# Side-chain changes in a nanobody against an SgcJ/EcaC family oxidoreductase

The target was a bacterial oxidoreductase of the SgcJ/EcaC family, possibly a single domain of the full protein. Its site comprised an acidic strand, an adjacent helix and nearby loops.

Target sequence: MAVEKLYDDAWNQGDAGMLSSFFTPDAVIINPHGEVVEGRDEFKDLMGSLFLSRFKGSIHESKILRIHFLQGGVAVVDGEATVTEMSEQGDRSVTVVRFTDVMVKDSGRWLISDTRAYVFAPNQQS

Starting nanobody: QVQLQESGGGLVQAGGSLRLSCAASGSIDRVNIMGWYRQAPGKQRELVAHSLSETRLTYADSVKGRFTISRDNAKNTVYLQMNSLKPEDTAVYYCNAVILRLDGRLKLYWGQGTQVTVSS

A model of the two together, with the target as the first chain:
């Protein structure tokens, strides 16, 4: 079963416990603004708050673009995530980011040890 | 270090008003989200209100029309104006905040709580 689908389901249910369970205990998460969340427990606390506020009712959709398996049960996963948010006024905003995850295999499960979300630099204007 | 400090709790009669404050201090770059929760004896902690910005506010249904959240970003302070208080509003009130520290770490912080008691 694809981990990205389970991640999307956890986000879309607002389930910070399930969402954070896909990470190693000491995972490091960096968002497109360079802000750093250190640890599964800190991420769980943060996302629990966001699912009650900014991300309440939001939809996360992701797709995997590339998987590169390394030696020693390590993989590098590139993907794209789309977050759709709805304001109280009914305005819709869509955020699309690229991500790169370093994943480690632990007891038969793949967990995210590091995730980096980013956007590409804009193309030069014609 | 980052700390949150609540103030403004106390004893008030039903129908009365209180204003809670919560100030964030320490090595803060930016406070993103500030909010209020409450926990009554024997109950789970529940959301009261969040402020995503001065204009993006969320309230629990049980307090809409009676409580108003506001913030002063220059002071990293959030307020909760509580009007038309009922005995059911009796609880320890906690603030929380999602704070970007000067070292770039984004983290959720909680205050220690302030008691609000509404007598009938």
């Amino acid at each position: 079963m694809a981990v990205e689908k389970l991640y999307d389901d956890a986000w879309n249910q607002g389930d910070a416990g399930m969402l954070s369970s896909f990470f190693t205990p000491d995972a490091v998460i960096i968002n497109p603004h360079g802000e750093v969340v250190e640890g599964r427990d800190e991420f769980k606390d943060l996302m629990g708050s966001l699912f009650l506020s900014r991300f309440k009712g939001s939809i996360h959709e992701s797709k995997i673009l590339r998987i590169h398996f390394l030696q020693g049960g390590v993989a590098v996963v590139d993907g794209e995530a789309t977050v759709t948010e709805m304001s109280e006024q009914g305005d819709r905003s869509v955020t699309v980011v690229r991500f790169t995850d370093v994943m480690v295999k632990d007891s038969g499960r793949w967990l995210i040890s590091d995730t980096r979300a980013y956007v590409f630099a804009p193309n030069q204007q014609s | 270090q980052v700390q949150l400090q609540e103030s403004g709790g106390g004893l008030v009669q039903a129908g009365g008003s209180l204003r809670l404050s919560c100030a964030a201090s320490g090595s803060i770059d930016r406070v993103n989200i500030m909010g209020w929760y409450r926990q009554a004896p024997g109950k789970q902690r529940e959301l009261v209100a969040h402020s995503l910005s001065e204009t993006r506010l969320t309230y629990a249904d049980s307090v809409k029309g009676r409580f108003t959240i506001s913030r002063d970003n220059a002071k990293n302070t959030v307020y909760l104006q509580m009007n038309s208080l009922k005995p059911e509003d009796t609880a320890v009130y906690y603030c929380n905040a999602v704070i970007l520290r000067l070292d770039g770490r984004l983290k959720l912080y909680w205050g220690q709580g302030t008691q609000v008691t509404v007598s009938s």

All structures and binding effects were computed rather than measured, and may be mistaken. Numbering runs sequentially along each chain, not by an antibody scheme. Target residues are labelled as such, and all others belong to the nanobody. Each variant was compared with its parent sequence, the best design up to that point.

## CDR3 along the acidic strand

L106I changed a CDR3 leucine that packed against target E35 and V37 and formed a backbone hydrogen bond with target V36. Upon this change, the complex was predicted to form more readily, and L106I was carried forward. Isoleucine kept the hydrogen bond and the contact with target E35 but lost target V37. Added packing therefore did not explain the gain, though a β-branched residue may suit the extended backbone that pairs with the target strand.

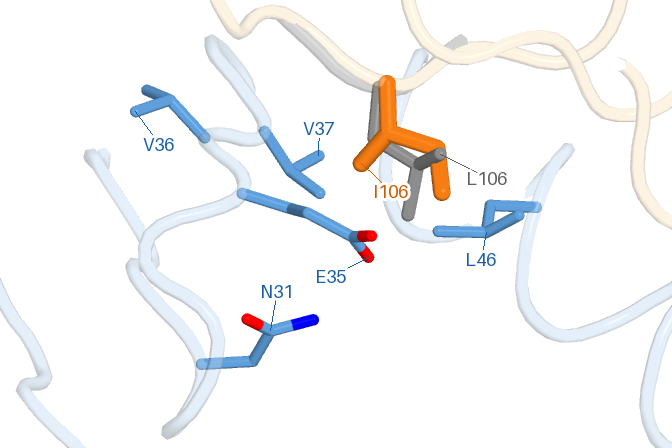
L106I near target E35, V36 and V37, with the old side chain in gray, the new one in orange and target residues in blue. Each close-up shows one of several predicted models, with close polar atoms joined by dashes; only those that persist from model to model count as bonds in the text.

L108I altered a leucine lying against D45 and S49 of the target helix. According to the structural model, it greatly decreased binding. The variant could not be placed on the target with confidence. Because the two side chains are isomers, shape probably mattered here as well as hydrophobicity.

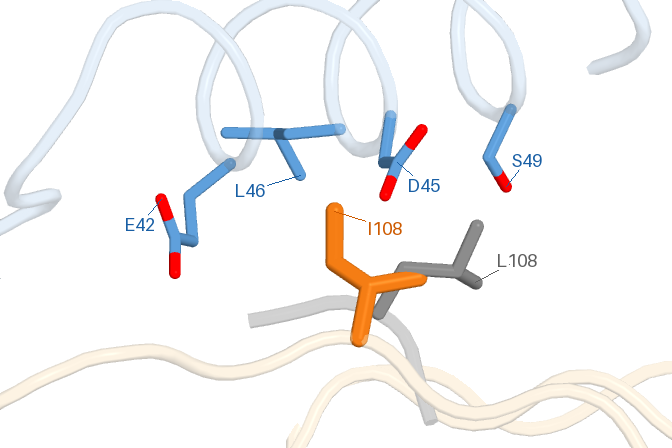
L108I beside target D45, L46 and S49.

R30H+I106E replaced the CDR1 arginine that formed a salt bridge with target E35, along with the isoleucine resting on that same glutamate. The variant's predicted affinity was much lower than that of the parent sequence. No reliable complex emerged. Removing a positive charge and adding a negative one near target E35 could both have been costly, but their effects were not separated.

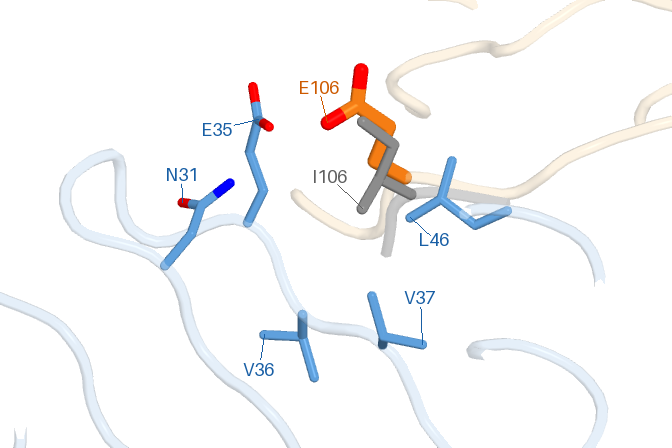
I106E near target E35, V36 and V37, with the variant laid onto the parent's pose.

R105Y replaced a CDR3 arginine that lay against target E38 and formed salt bridges with target E38 and E42. In this variant, interaction with the target was expected to be strongly disfavoured. Its binding position was uncertain. Neutral tyrosine presumably could not stand in for a positive charge shared between two carboxylates.

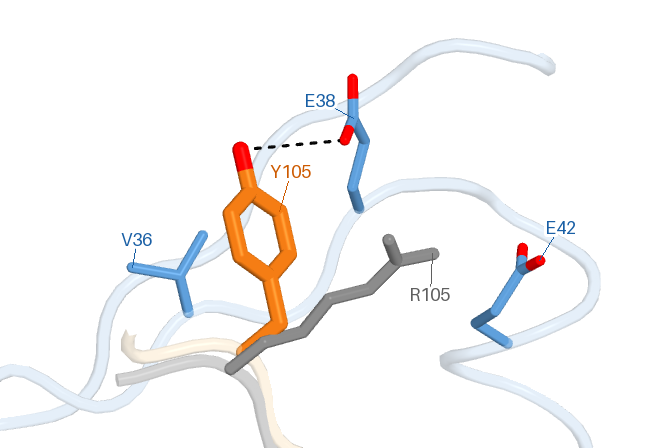
R105Y near target E38 and E42.

## CDR2 and the strand pairing

T58R changed a CDR2 threonine that was hydrogen-bonded to target E88. It had essentially no effect on predicted binding and was not retained. The arginine bonded to the backbone of target S53 and rested against target K56, bringing two positive charges close together. These gains and losses may have cancelled.

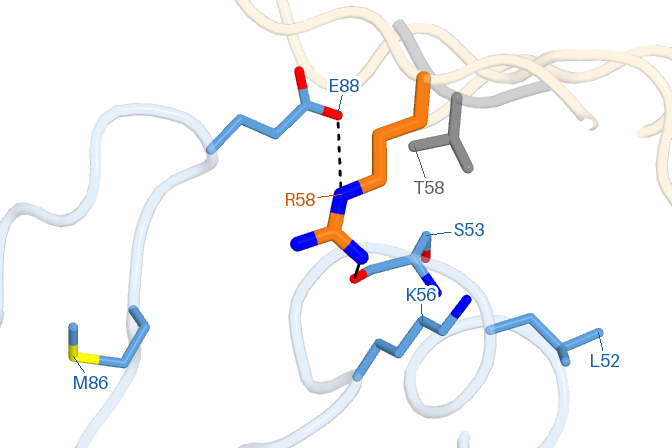
T58R among target S53, K56 and E88.

I106A shortened the side chain that covered target E35 beside the backbone bond to target V36. With this change, the modelled complex formed far less readily. No dependable pose was found. Alanine can make the same backbone bond, so the missing bulk or branching was the likely cause.

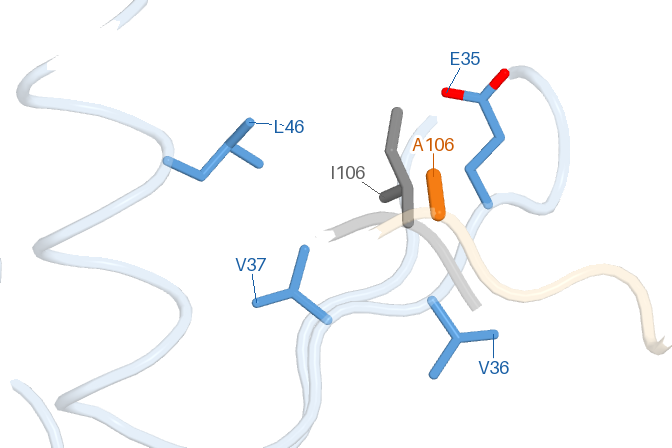
I106A near target E35, V36 and V37, with the variant laid onto the parent's pose.

G104A added a methyl group to a CDR3 glycine whose backbone was also hydrogen-bonded to target V36. The model indicated that it decreased binding. The backbone bond survived, while the bond from T58 to target E88 disappeared. The local contacts offered no clear explanation.

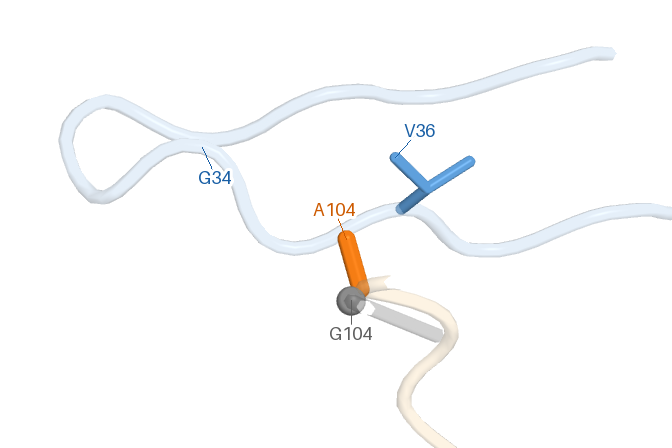
G104A beside target G34 and V36.

## From the base of CDR3 to its tip

V98T placed a hydroxyl group on a CDR3 residue that packed against target L46. Affinity, as computed, was far below that of the parent sequence. The model gave no trustworthy arrangement of the two proteins. Threonine is close to valine in shape, which suggested that polarity was poorly tolerated against this hydrophobic part of the helix.

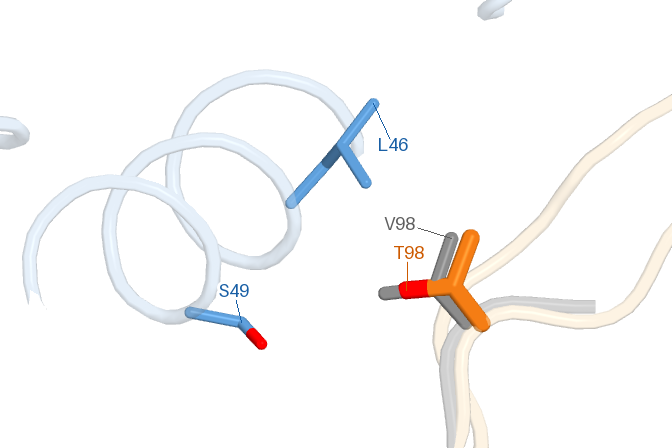
V98T near target L46 and S49, with the variant laid onto the parent's pose.

L100K changed a CDR3 leucine that rested on target E35. Under this variant, the predicted interaction was heavily disfavoured. Lysine still packed against the glutamate but formed no salt bridge with it. The position may have favoured a nonpolar cover for the glutamate's carbon chain, since a charged group is costly to withdraw from water.

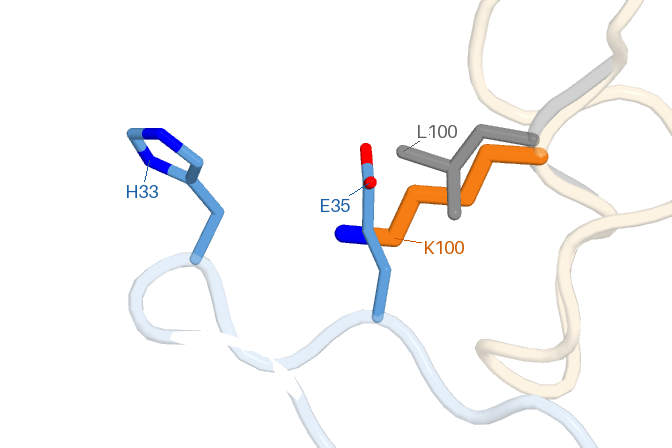
L100K beside target H33 and E35.

G104P+K107N replaced the glycine bonded to target V36 and a CDR3 lysine that lay against target E42 in a salt bridge. The pair sharply weakened predicted binding. The binding mode was left unresolved. Proline restricts the backbone and lacks an amide hydrogen, while asparagine has no charge, so either change could have been responsible.

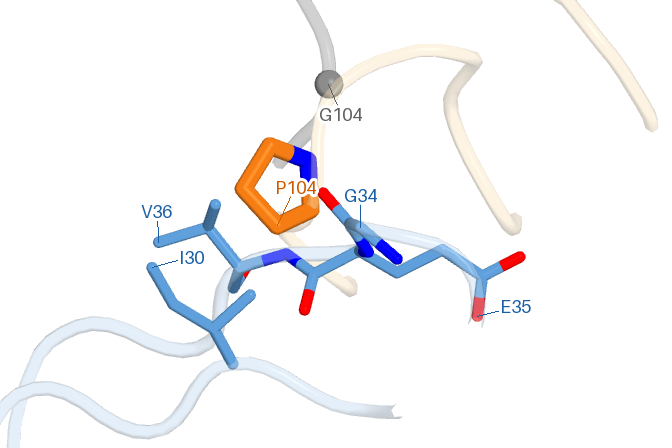
G104P near target G34, E35 and V36, with the variant laid onto the parent's pose.

G104R put a long, positive side chain on the glycine that paired with target V36. Upon G104R, the complex was expected to form more readily, and the change joined L106I in the parent sequence. The backbone bond persisted, and R56 gained packing on target E88. Contacts from H50, T58 and L108 to target S53, E88 and S49, respectively, were lost. These shifts did not clearly account for the gain, although added positive charge may have suited the acidic surface.

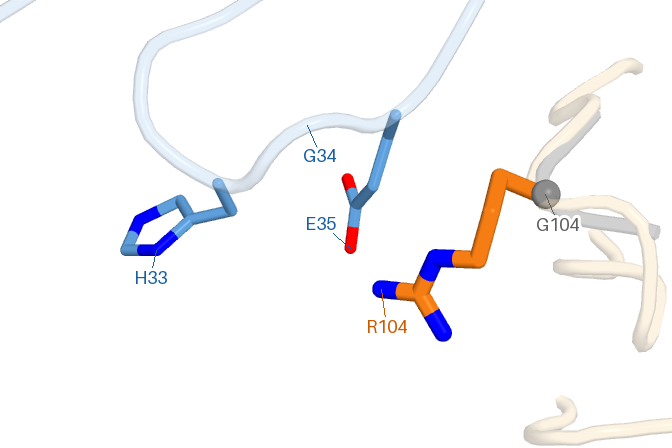
G104R beside target H33, G34 and E35.

## The E88 loop and the E35 patch of the target

R56W+I106Y changed a CDR2 arginine that packed and formed a salt bridge with target E88, together with the isoleucine on target E35. According to the model, binding decreased greatly. Tryptophan lay against target S87 and E88, with a backbone hydrogen bond to the latter. Tyrosine kept the strand pairing and extended its packing to target V37 and L46, and framework L47 reached target L52. However, R56's salt bridge was gone, as was that between R105 and target E42. The lost charge pairs may have outweighed the extra packing, though neither change was tested alone.

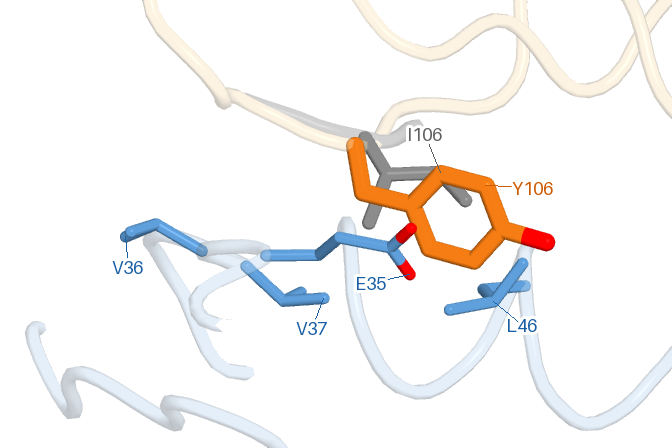
I106Y among target E35, V36, V37 and L46.

L100E+I106L changed two residues that packed on target E35, restoring the original leucine at 106. This variant's modelled affinity was much lower than its parent's. L106 touched target E35, V37 and L46, and several contacts with the target helix and its end returned, while R56 lost its packing on target E88. E100 sat against the like charge of target E35. That repulsion plausibly contributed, but the variant also undid the earlier gain from L106I.

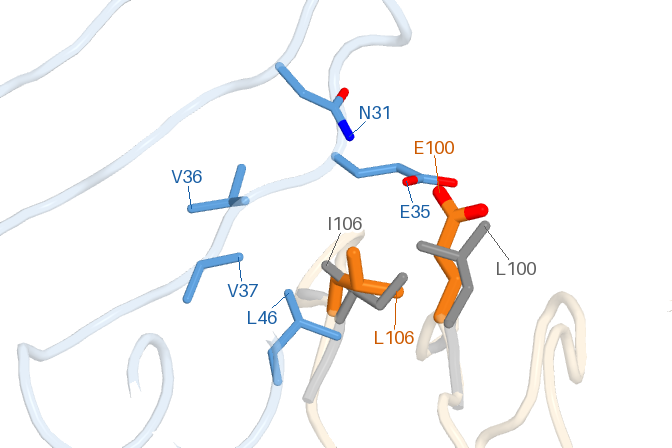
I106L and L100E, with target E35, V37 and L46 drawn.

L57I altered a CDR2 residue that had no consistent contact with the target. The computed interaction was about the same, and the parent sequence was kept. Isoleucine only grazed target E88. H50 and L108 regained their contacts with target S53 and S49, while R56 lost its packing on target E88. The position was probably too peripheral for so conservative a change to matter.

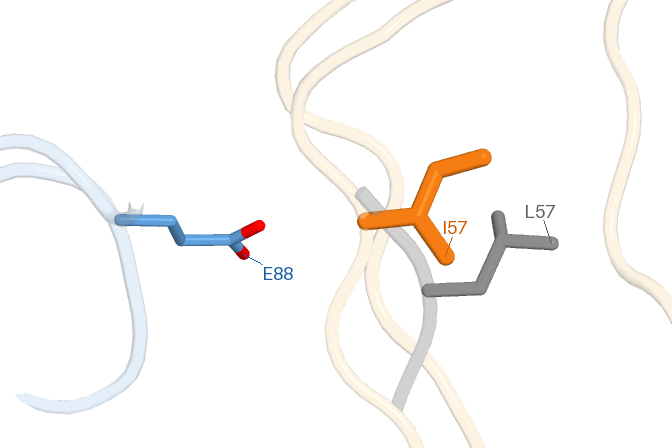
L57I near target E88.

## The helix face, CDR1 and the strand edge

I33V+V98I shortened a CDR1 residue that lightly brushed target S49, L50 and S53, and enlarged the valine on target L46. The pair improved predicted binding, and both changes were carried forward. V33 kept the same faint contacts, whereas I98 spread across target L46, S49 and L50. Y37, H50 and L108 recovered packing on target L52, S53 and S49, respectively, and R56 lost its packing on target E88. Fuller hydrophobic coverage of the helix was a likely reason, but neither change could be credited alone.

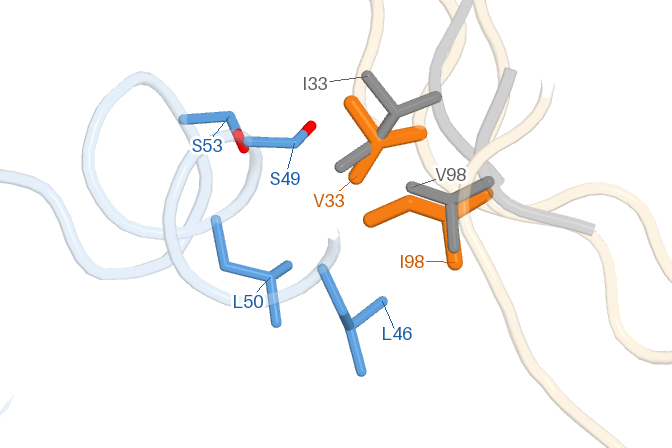
V98I and I33V facing target L46, S49, L50 and S53.

L100R+L108R replaced the leucine on target E35 and the leucine on target D45 and S49. Upon these changes, the predicted complex formed much less readily. Both arginines kept the packing and formed salt bridges, R100 with target E35 and R108 with target D45, whose backbone it also bonded. Meanwhile, R30 lost its bridge to target E35. The new charge pairs perhaps failed to repay the loss of two hydrophobic side chains, although the individual contributions remained unknown.

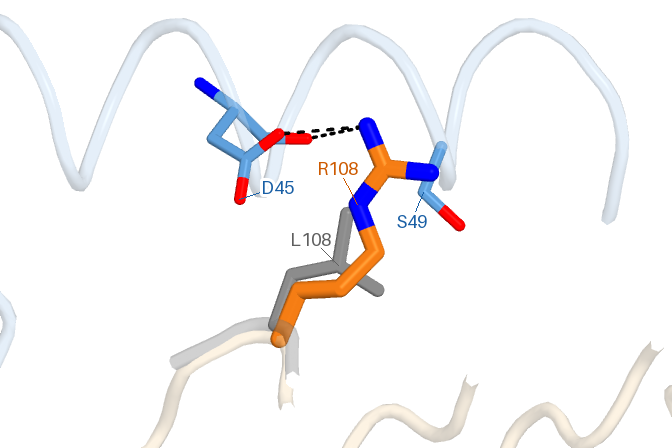
L108R beside target D45 and S49.

N32L changed a CDR1 asparagine that made no stable contact with the target. The structural model showed a large decrease in binding. Leucine made no stable contact either, and the only difference was added packing of I106 on target L46. The contacts did not explain the result, but the asparagine may have helped to shape its own loop.

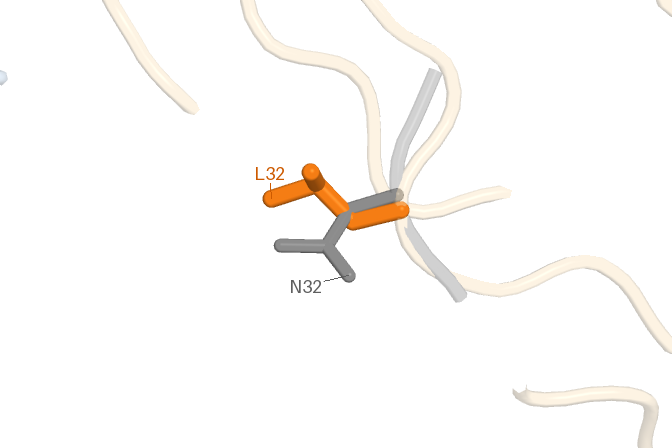
N32L, with no target residue close enough to be drawn.

I106P introduced proline at the residue that packed on target E35 and paired with the backbone of target V36. Its expected affinity was far lower than that of the parent sequence. No convincing complex was obtained. Proline cannot donate a backbone hydrogen bond and fits poorly into a strand, so it probably disrupted the pairing.

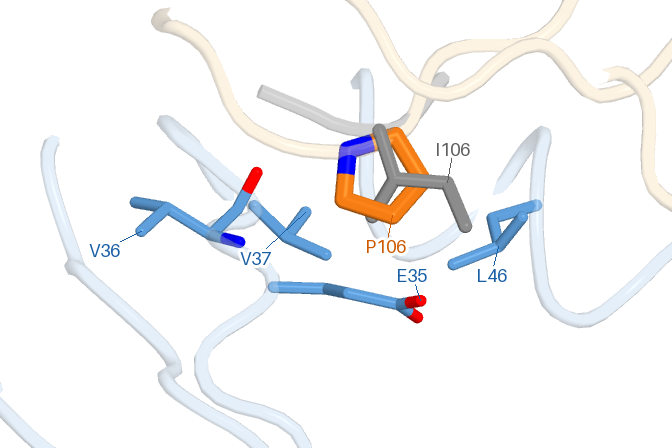
I106P near target E35, V36 and V37, with the variant laid onto the parent's pose.

## The resulting interface

The best design carried I33V+V98I+G104R+L106I. It was predicted to bind far better than the starting nanobody, and its interface was modelled with confidence. In this complex, R104 also formed a hydrogen bond with the backbone of target H33.

Final nanobody: QVQLQESGGGLVQAGGSLRLSCAASGSIDRVNVMGWYRQAPGKQRELVAHSLSETRLTYADSVKGRFTISRDNAKNTVYLQMNSLKPEDTAVYYCNAIILRLDRRIKLYWGQGTQVTVSS

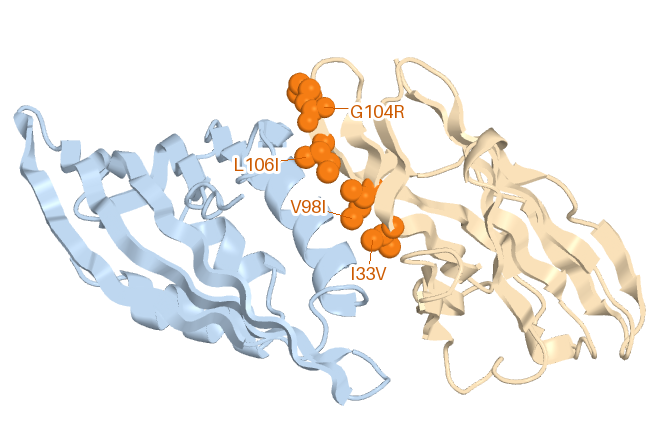
The whole final complex, with the target in pale blue, the nanobody in pale orange and the side chains that differ from the start as orange spheres.

The predictions favoured a CDR3 that paired with target V36 through the backbone at 104 and 106, with arginine at 104 and isoleucine at 106. Positive side chains at 30, 105 and 107 met target E35, E38 and E42, although only R105 was changed in isolation. Hydrophobic side chains were preferred at 98, 100 and 108: isoleucine on the target helix, in combination with V33, and leucines on target E35 and on target D45 and S49. Y37, H50 and L52 covered the end of the helix and the following loop but were not varied, while 57 and 58 tolerated the changes tried.

The predictions argued against proline in the pairing segment, alanine at 104 or 106, threonine at 98, isoleucine at 108 and leucine at 32. They also disfavoured every variant with a charge at 100 or 108, even when it formed a salt bridge. On this acidic target, the modelled benefit of a positive charge depended on where it was placed.